# Fitting a minibinder to kynurenine formamidase

The binder covers a patch of kynurenine formamidase, from Chloroflexota, where short helices and loops present hydrophobic side chains, exposed backbone and a lysine.

Target sequence: MAKRIFDITRTIDPQLAVWPGDTPFSAQVLLNMKHGDSVNLTTLTLSSHTGTHADAFFHVHPGGLTIDQMPLKAYIGPATVVTVRQQSGPLTPGDFPALDWSQVERLLVHSAASDLPPQQFAQDIVYPSPELADWLGRHGVLLFGSDAPSMDAIDSKTLPGHHALRSNGIAILEGLLLAHVPDGDYELIALPLKISGGDGSPVRAVLRAKK

Starting 65-residue minibinder: MRELDFEGYTLNGLLLLASQTAEDNPDDEEVRRAYEKLMRMKRAGKSDEALKKEAIKFLADFYSR

Structure prediction before any mutation:
Amino acid sequence: MAKRIFDITRTIDPQLAVWPGDTPFSAQVLLNMKHGDSVNLTTLTLSSHTGTHADAFFHVHPGGLTIDQMPLKAYIGPATVVTVRQQSGPLTPGDFPALDWSQVERLLVHSAASDLPPQQFAQDIVYPSPELADWLGRHGVLLFGSDAPSMDAIDSKTLPGHHALRSNGIAILEGLLLAHVPDGDYELIALPLKISGGDGSPVRAVLRAKK
Amino acid sequence: MRELDFEGYTLNGLLLLASQTAEDNPDDEEVRRAYEKLMRMKRAGKSDEALKKEAIKFLADFYSR
Repeated sequence: MAKRIFDITRTIDPQLAVWPGDTPFSAQVLLNMKHGDSVNLTTLTLSSHTGTHADAFFHVHPGGLTIDQMPLKAYIGPATVVTVRQQSGPLTPGDFPALDWSQVERLLVHSAASDLPPQQFAQDIVYPSPELADWLGRHGVLLFGSDAPSMDAIDSKTLPGHHALRSNGIAILEGLLLAHVPDGDYELIALPLKISGGDGSPVRAVLRAKK
Repeated sequence: MRELDFEGYTLNGLLLLASQTAEDNPDDEEVRRAYEKLMRMKRAGKSDEALKKEAIKFLADFYSR
């Protein structure tokens, strides 16, 4: 009857951890029906990289595609969820020994980051090595996503993981929530907002069971 | 309009973006024709540099519209 849907999106609320120094989420009530207004209306303030979000190529490249220019196909279609055992550090192709790479279109990594309380910013994360990014590019992978807040070590100044994914034309999802998702194949739907000139966007990310 | 720079991509990345652009615009005859030209060059075994130059042209033309 209905295909099962996994909501893999982190809740955005004022307690949700953001990068140190980034803008935390806030909501300012402009109109409130409890105070006699005809509607409820709220002004939201948040970083384009809040919670579960997509990075545009522009995020790390001044001449890169902006979030409204990213190809839509990257964000809709077959995706493979794989759980990795590493707590932190760069991932390589050898960390995925069970994958048939000819069948992988979008790779989503489930790590310990899904288990961290949402108020805590992940300090030790897994991230793709440039070797993995190049491997994904050679295999025609359209998107790499993870439950970690970054594609590089948190203290990275040079962002080699971000740059390798971007140079291979691979779209990025960060901050996924995957603790409740079995490994396997799904249909991903994770369209970014069409923000003109944007460097990223929060997304409502879901995985639909294929059958 | 902000200037796009495709020089910092690998050939595989440019081909991936070109493929997605063509697929996202199935009814655009100019896009289809330009993409088919790129694929003919690839099948003909043209050099990586020639393919990269053509893929960059394809993407720059598309995003300048």

All structures and binding changes here are computed by a model, not measured. Replacements are always in the binder.

## 1. N12D/L16K

Problem: In the binder's first helix, N12 touches target G137, and L16 touches target G140 and L142. What does adding charges do?

Solution: Predicted binding is about the same, so the starting design remains the running best. D12 still meets G137, while K16 contacts target L142 and G169 and hydrogen-bonds to the backbone of V141. Lysine's long carbon chain may stand in for leucine.

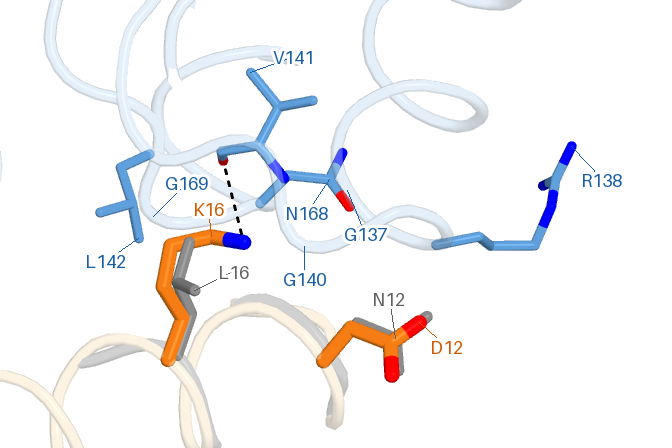
N12D/L16K near target G137, V141 and L142, with old side chains gray, new ones orange and target residues blue. Here and below, any dashes link polar atoms that lie close in one sampled model; the description keeps to bonds found in a majority of the models.

## 2. L4M/Y63R

Problem: L4, in the binder's opening loop, rests against target L65. Y63, in its third helix, touches target L65 and Q69 and hydrogen-bonds to the Q69 backbone. How do methionine and arginine compare?

Solution: Predicted binding is far weaker. M4 adds Q69, and R63 keeps the hydrogen bond and reaches target P71, but binder L16, L17 and Q20 lose contacts. The pair may unseat the first helix.

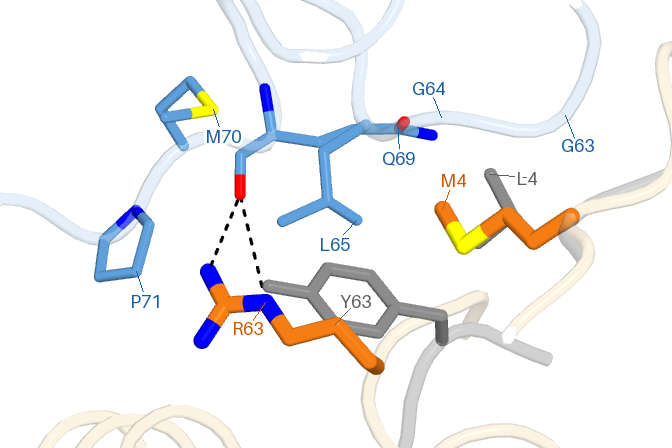
L4M/Y63R beside target L65, Q69 and P71.

## 3. E23Q

Problem: Binder E23, in the first helix, forms a salt bridge with target K73. Does its charge matter?

Solution: The model predicts little change in binding. Q23 lies against K73 and hydrogen-bonds to it, so a neutral polar partner seems sufficient.

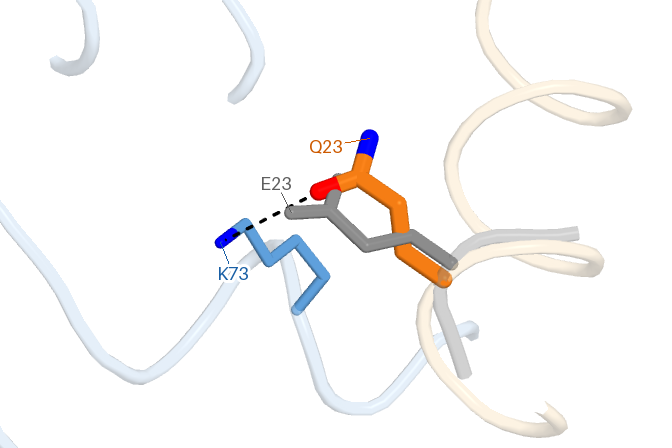
E23Q beside target K73.

## 4. Y9W

Problem: Binder loop residue Y9 touches target F57, R166 and S167. What does a larger ring do?

Solution: Predicted binding holds steady. W9 keeps those partners and adds target G169. Binder L17 trades target F57 for L65, while binder D5 and F6 lose interactions, so gains and losses may cancel.

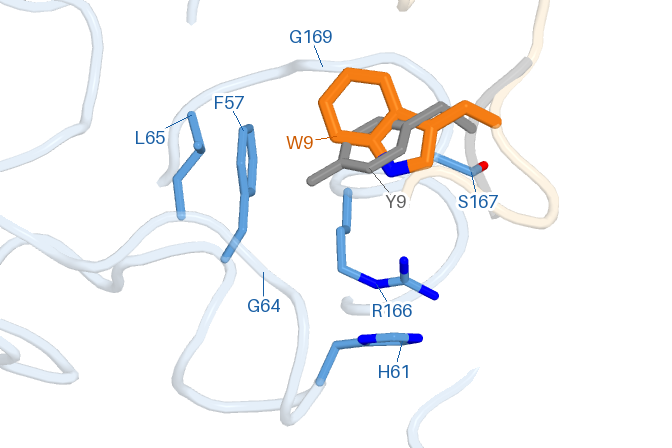
Y9W among target F57, R166, S167 and G169.

## 5. L4I/Y63M

Problem: Binder L4 and Y63 share target L65, and Y63 also bonds to the Q69 backbone. Can other hydrophobic residues serve?

Solution: The pair is predicted to weaken binding greatly. I4 still meets L65, and M63 meets L65 and Q69, but its hydrogen bond is gone, as is binder D5's to target H61. Losing tyrosine's ring and hydroxyl may matter, though I4 could contribute.

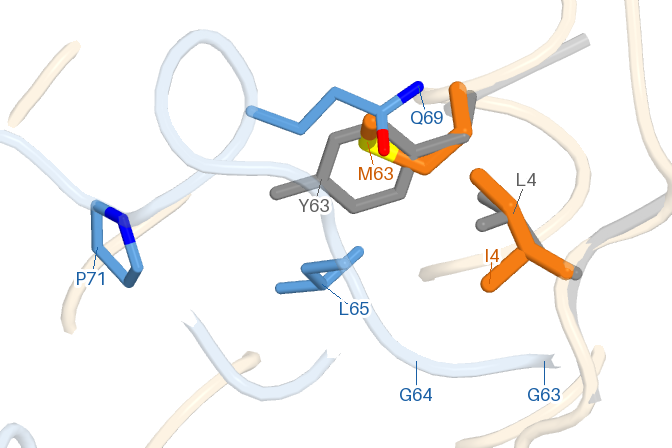
L4I/Y63M near target L65 and Q69.

## 6. Q20Y

Problem: Q20, in the binder's first helix, touches target P71, K73 and L142 and hydrogen-bonds to the A74 backbone. How does an aromatic fare?

Solution: Predicted binding hardly moves. Y20 keeps only P71 and K73, and binder L16 and L17 lose contacts, while binder Y9 gains target H61. The contacts do not clearly explain this tolerance.

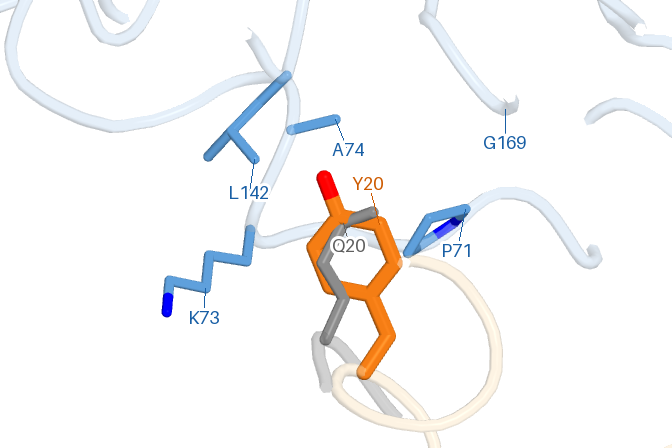
Q20Y near target P71, K73, A74 and L142.

## 7. D5Q/G8Y

Problem: In the binder's opening loop, D5 touches target H61 and uses its backbone to hydrogen-bond with H61 and G63. G8 grazes target R166 and S167. What follows when both grow?

Solution: Predicted binding is weaker. Q5 keeps the G63 bond but leaves H61, which Y8 now touches while its backbone bonds to R166. Either replacement could strain the loop, since aspartate and glycine both suit tight turns.

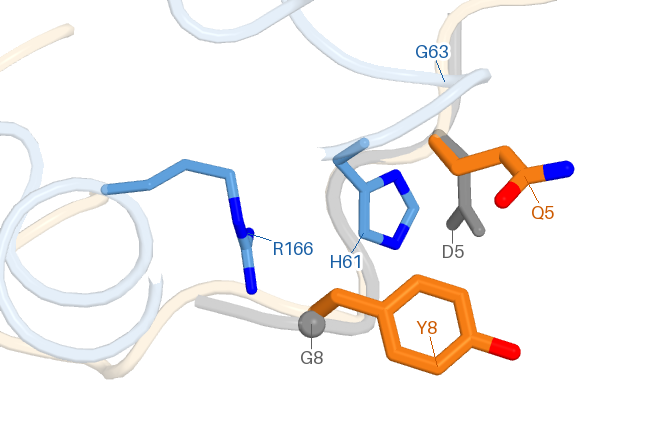
D5Q/G8Y near target H61, G63 and R166.

## 8. D5E/Y63I

Problem: Binder D5 holds target H61 and G63, while Y63 holds target L65 and Q69. What about a longer acid and a branched hydrophobe?

Solution: Predicted binding is much weaker. The model cannot place the binder reliably, so no contacts can explain why. Y63 has again been replaced, but D5E may share responsibility.

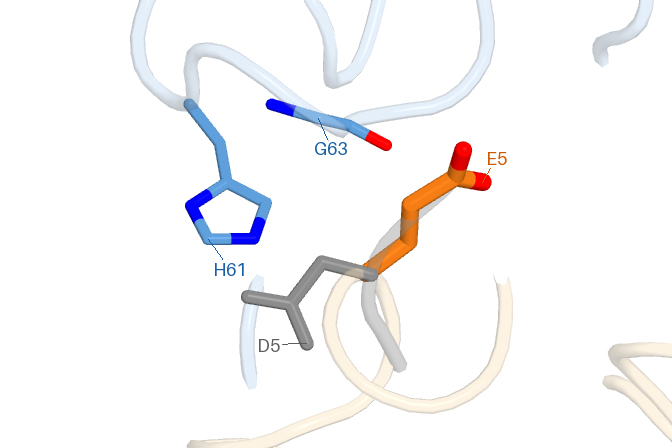
D5E near target H61 and G63.

## 9. A60L

Problem: A60, in the binder's third helix, has no consistent contact with the target. Does leucine make a difference?

Solution: The replacement is predicted to strengthen binding, and this design becomes the running best. L60 has no consistent target contact either, and binder D5 loses its bond to target H61, so contacts do not explain the gain. Leucine might improve the binder's internal packing.

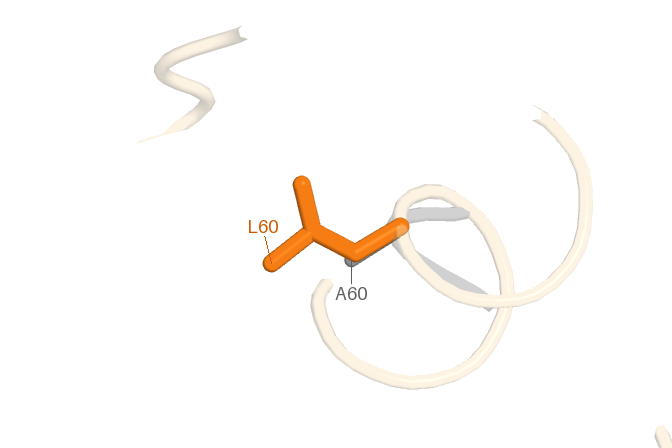
A60L, with no target residue close enough to be drawn.

## 10. L4M

Problem: With L60 carried forward, binder L4 still rests against target L65. What does methionine do on its own?

Solution: It is predicted to weaken binding. M4 adds target Q69 and binder D5 regains its H61 bond, but binder D24 loses a bond to the target's K73 backbone. Leucine's shape may seat the binder better, and L4M may account for part of design 2's loss.

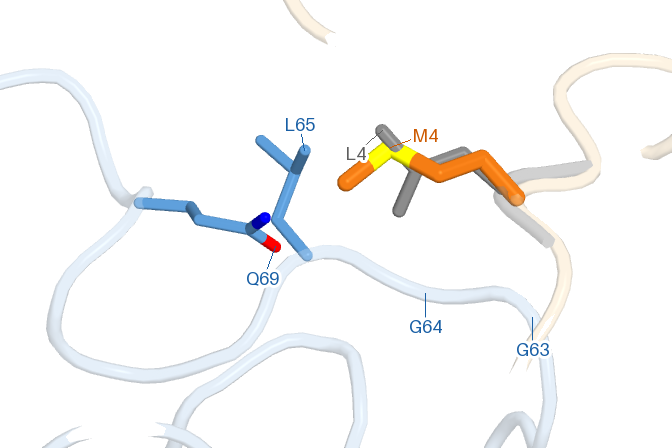
L4M beside target L65 and Q69.

## 11. N12Q

Problem: Binder N12 touches target G137. What comes of a longer amide?

Solution: Predicted binding is essentially unchanged. Q12 adds contact with target R138 and a hydrogen bond to target N168, but these may be too exposed to water to count for much.

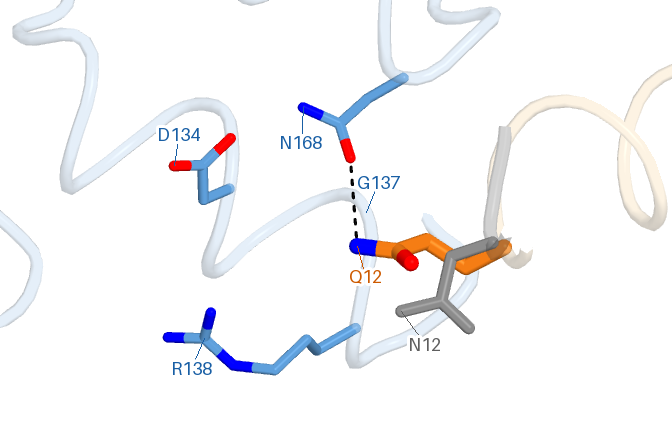
N12Q near target G137, R138 and N168.

## 12. G13A

Problem: G13, in the binder's first helix, brushes target S167, N168 and G169. How does an added methyl group fare?

Solution: Predicted binding weakens. A13 presses against N168. Despite gains elsewhere, binder T10 loses its bond to N168, and binder N12 and L17 lose contacts. Alanine usually stabilizes helices, but here it probably obstructs a close approach.

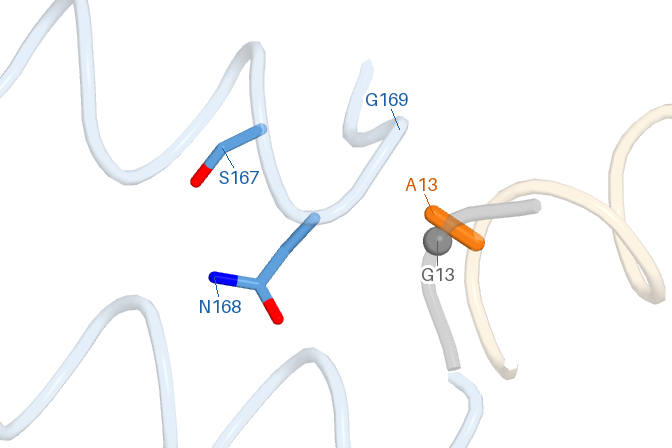
G13A facing target S167, N168 and G169.

## 13. Q20M/T21V

Problem: Binder Q20 touches target P71, K73 and L142 and bonds to the A74 backbone, while neighboring T21 makes no lasting target contact. What if both become nonpolar?

Solution: Predicted binding is stronger, making this the running best. M20 gives up the hydrogen bond but lies against P71, K73, A74 and L142, and V21 skims P71. This largely nonpolar patch may prefer hydrophobic cover, though neither replacement can be credited alone.

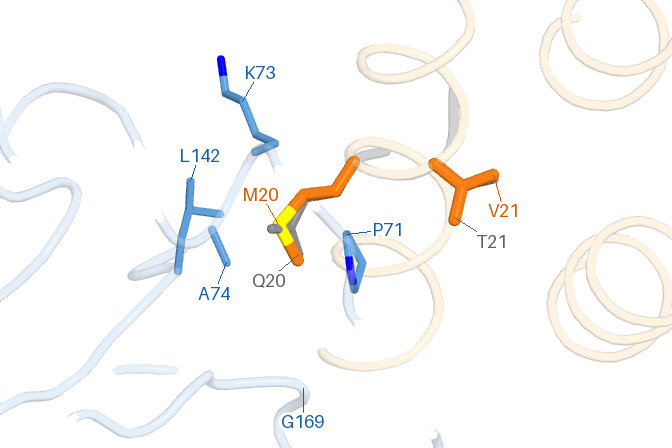
Q20M/T21V near target P71, K73, A74 and L142.

## 14. G13N

Problem: The binder now carries M20, V21 and L60, and G13 still skirts target S167, N168 and G169. What does a polar side chain do there?

Solution: Predicted binding falls sharply. N13 hydrogen-bonds to N168, including its backbone, but binder Y9 loses target R166 and S167, and binder T10 loses its backbone pairing with S167. As with alanine, added bulk appears to displace neighbors.

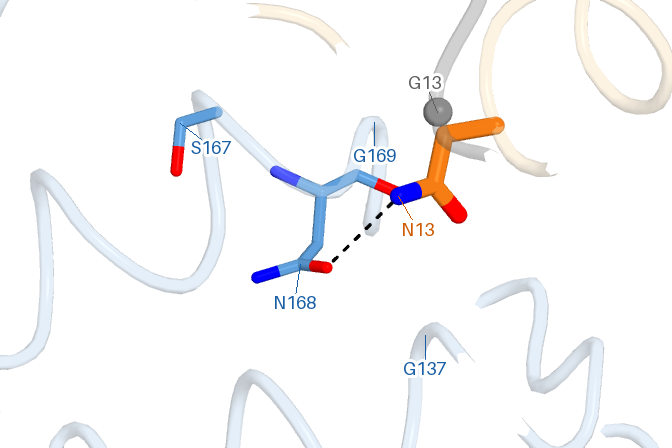
G13N facing target S167, N168 and G169.

## 15. G13H/Y63L

Problem: Binder G13 lies close to target S167, N168 and G169, while Y63 contacts target L65 and Q69. How do histidine and leucine compare?

Solution: This design is predicted to bind far more weakly, and the model finds no dependable arrangement for the complex. Crowding at position 13 and loss of the tyrosine are both plausible causes.

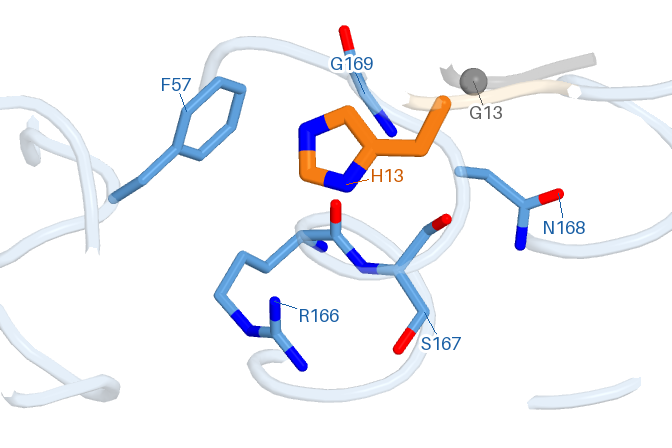
G13H near target S167, N168 and G169.

## 16. R2L/D24W

Problem: R2, in the binder's opening loop, touches target F58 and hydrogen-bonds to the backbone of P62 and G64. D24, in the first helix, bonds to the target backbone at L72 and K73. Can hydrophobic side chains substitute?

Solution: The pair is predicted to weaken binding substantially. L2 only grazes target T66 and G197, while W24 rests against L72 and K73. Both positions lose their hydrogen bonds, suggesting that exposed target backbone needs polar partners, although their separate effects are unknown.

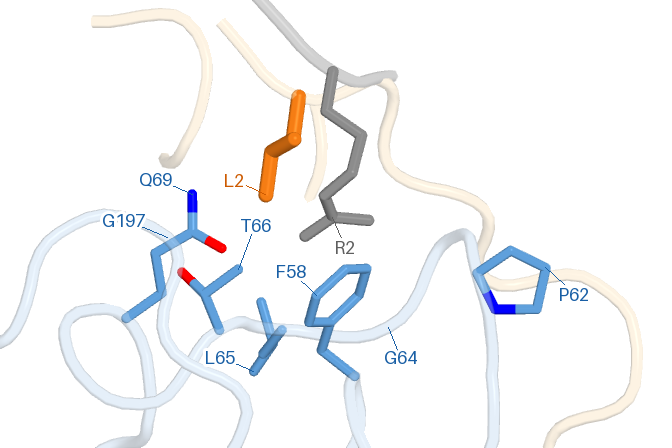
R2L near target F58, P62, G64 and T66.

## 17. N12P/S64A

Problem: Binder N12 now only brushes target G137 and R138, and S64, in the third helix, has no regular target contact. What do proline and alanine change?

Solution: Predicted binding stays level. P12 grazes G137, A64 still lacks a regular partner, and binder T10 gains contact with target N168. Proline is probably tolerated because position 12 lies near the start of its helix.

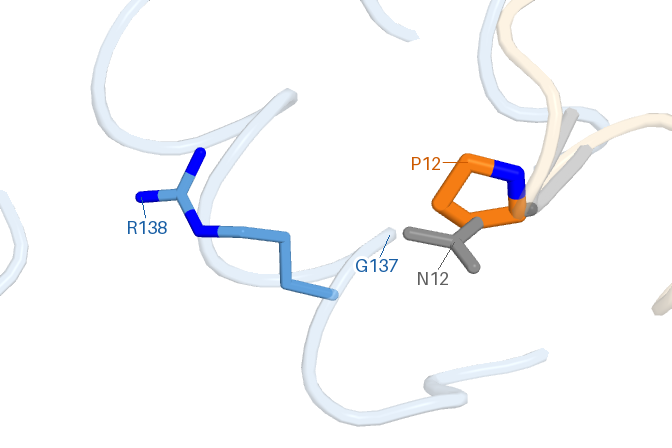
N12P near target G137 and R138.

## What the predictions favor

The overall best is design 13, carrying Q20M/T21V/A60L. Its modelled interface is confident, and its predicted binding is far stronger than the starting design's.

Final sequence: MRELDFEGYTLNGLLLLASMVAEDNPDDEEVRRAYEKLMRMKRAGKSDEALKKEAIKFLLDFYSR

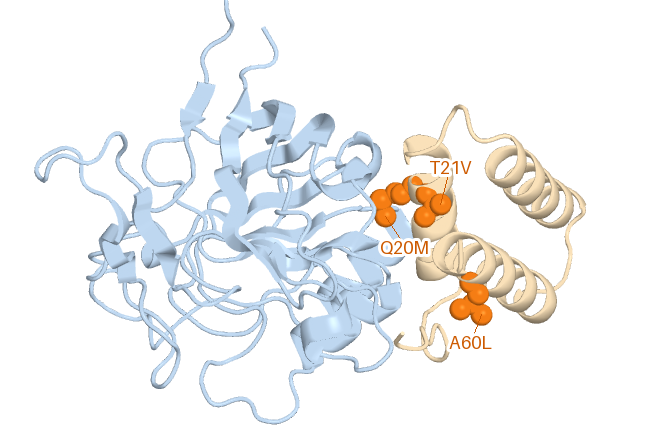
The final complex, with the target pale blue, the binder pale orange and side chains that differ from the start as orange spheres.

The predictions favor hydrophobic cover, with binder L4, F6 and Y63 on target L65, an aromatic at binder position 9 against target F57, and binder L17 against target F57 and P71. Binder M20 with V21 suits the patch around target P71 and L142, and L60 appears to help indirectly.

Polar contacts complete the interface: binder R2, D5, T10, D24 and Y63 all hydrogen-bond to target backbone. Replacing R2, D5, D24 or Y63 always accompanies weaker predicted binding, though each is tested only in a pair. Binder positions 12, 16 and 23 are more forgiving.

The predictions favor keeping glycine at binder position 13 and leucine at position 4. Avoid crowding target N168 from position 13, and be wary of adding contacts at the expense of existing hydrogen bonds.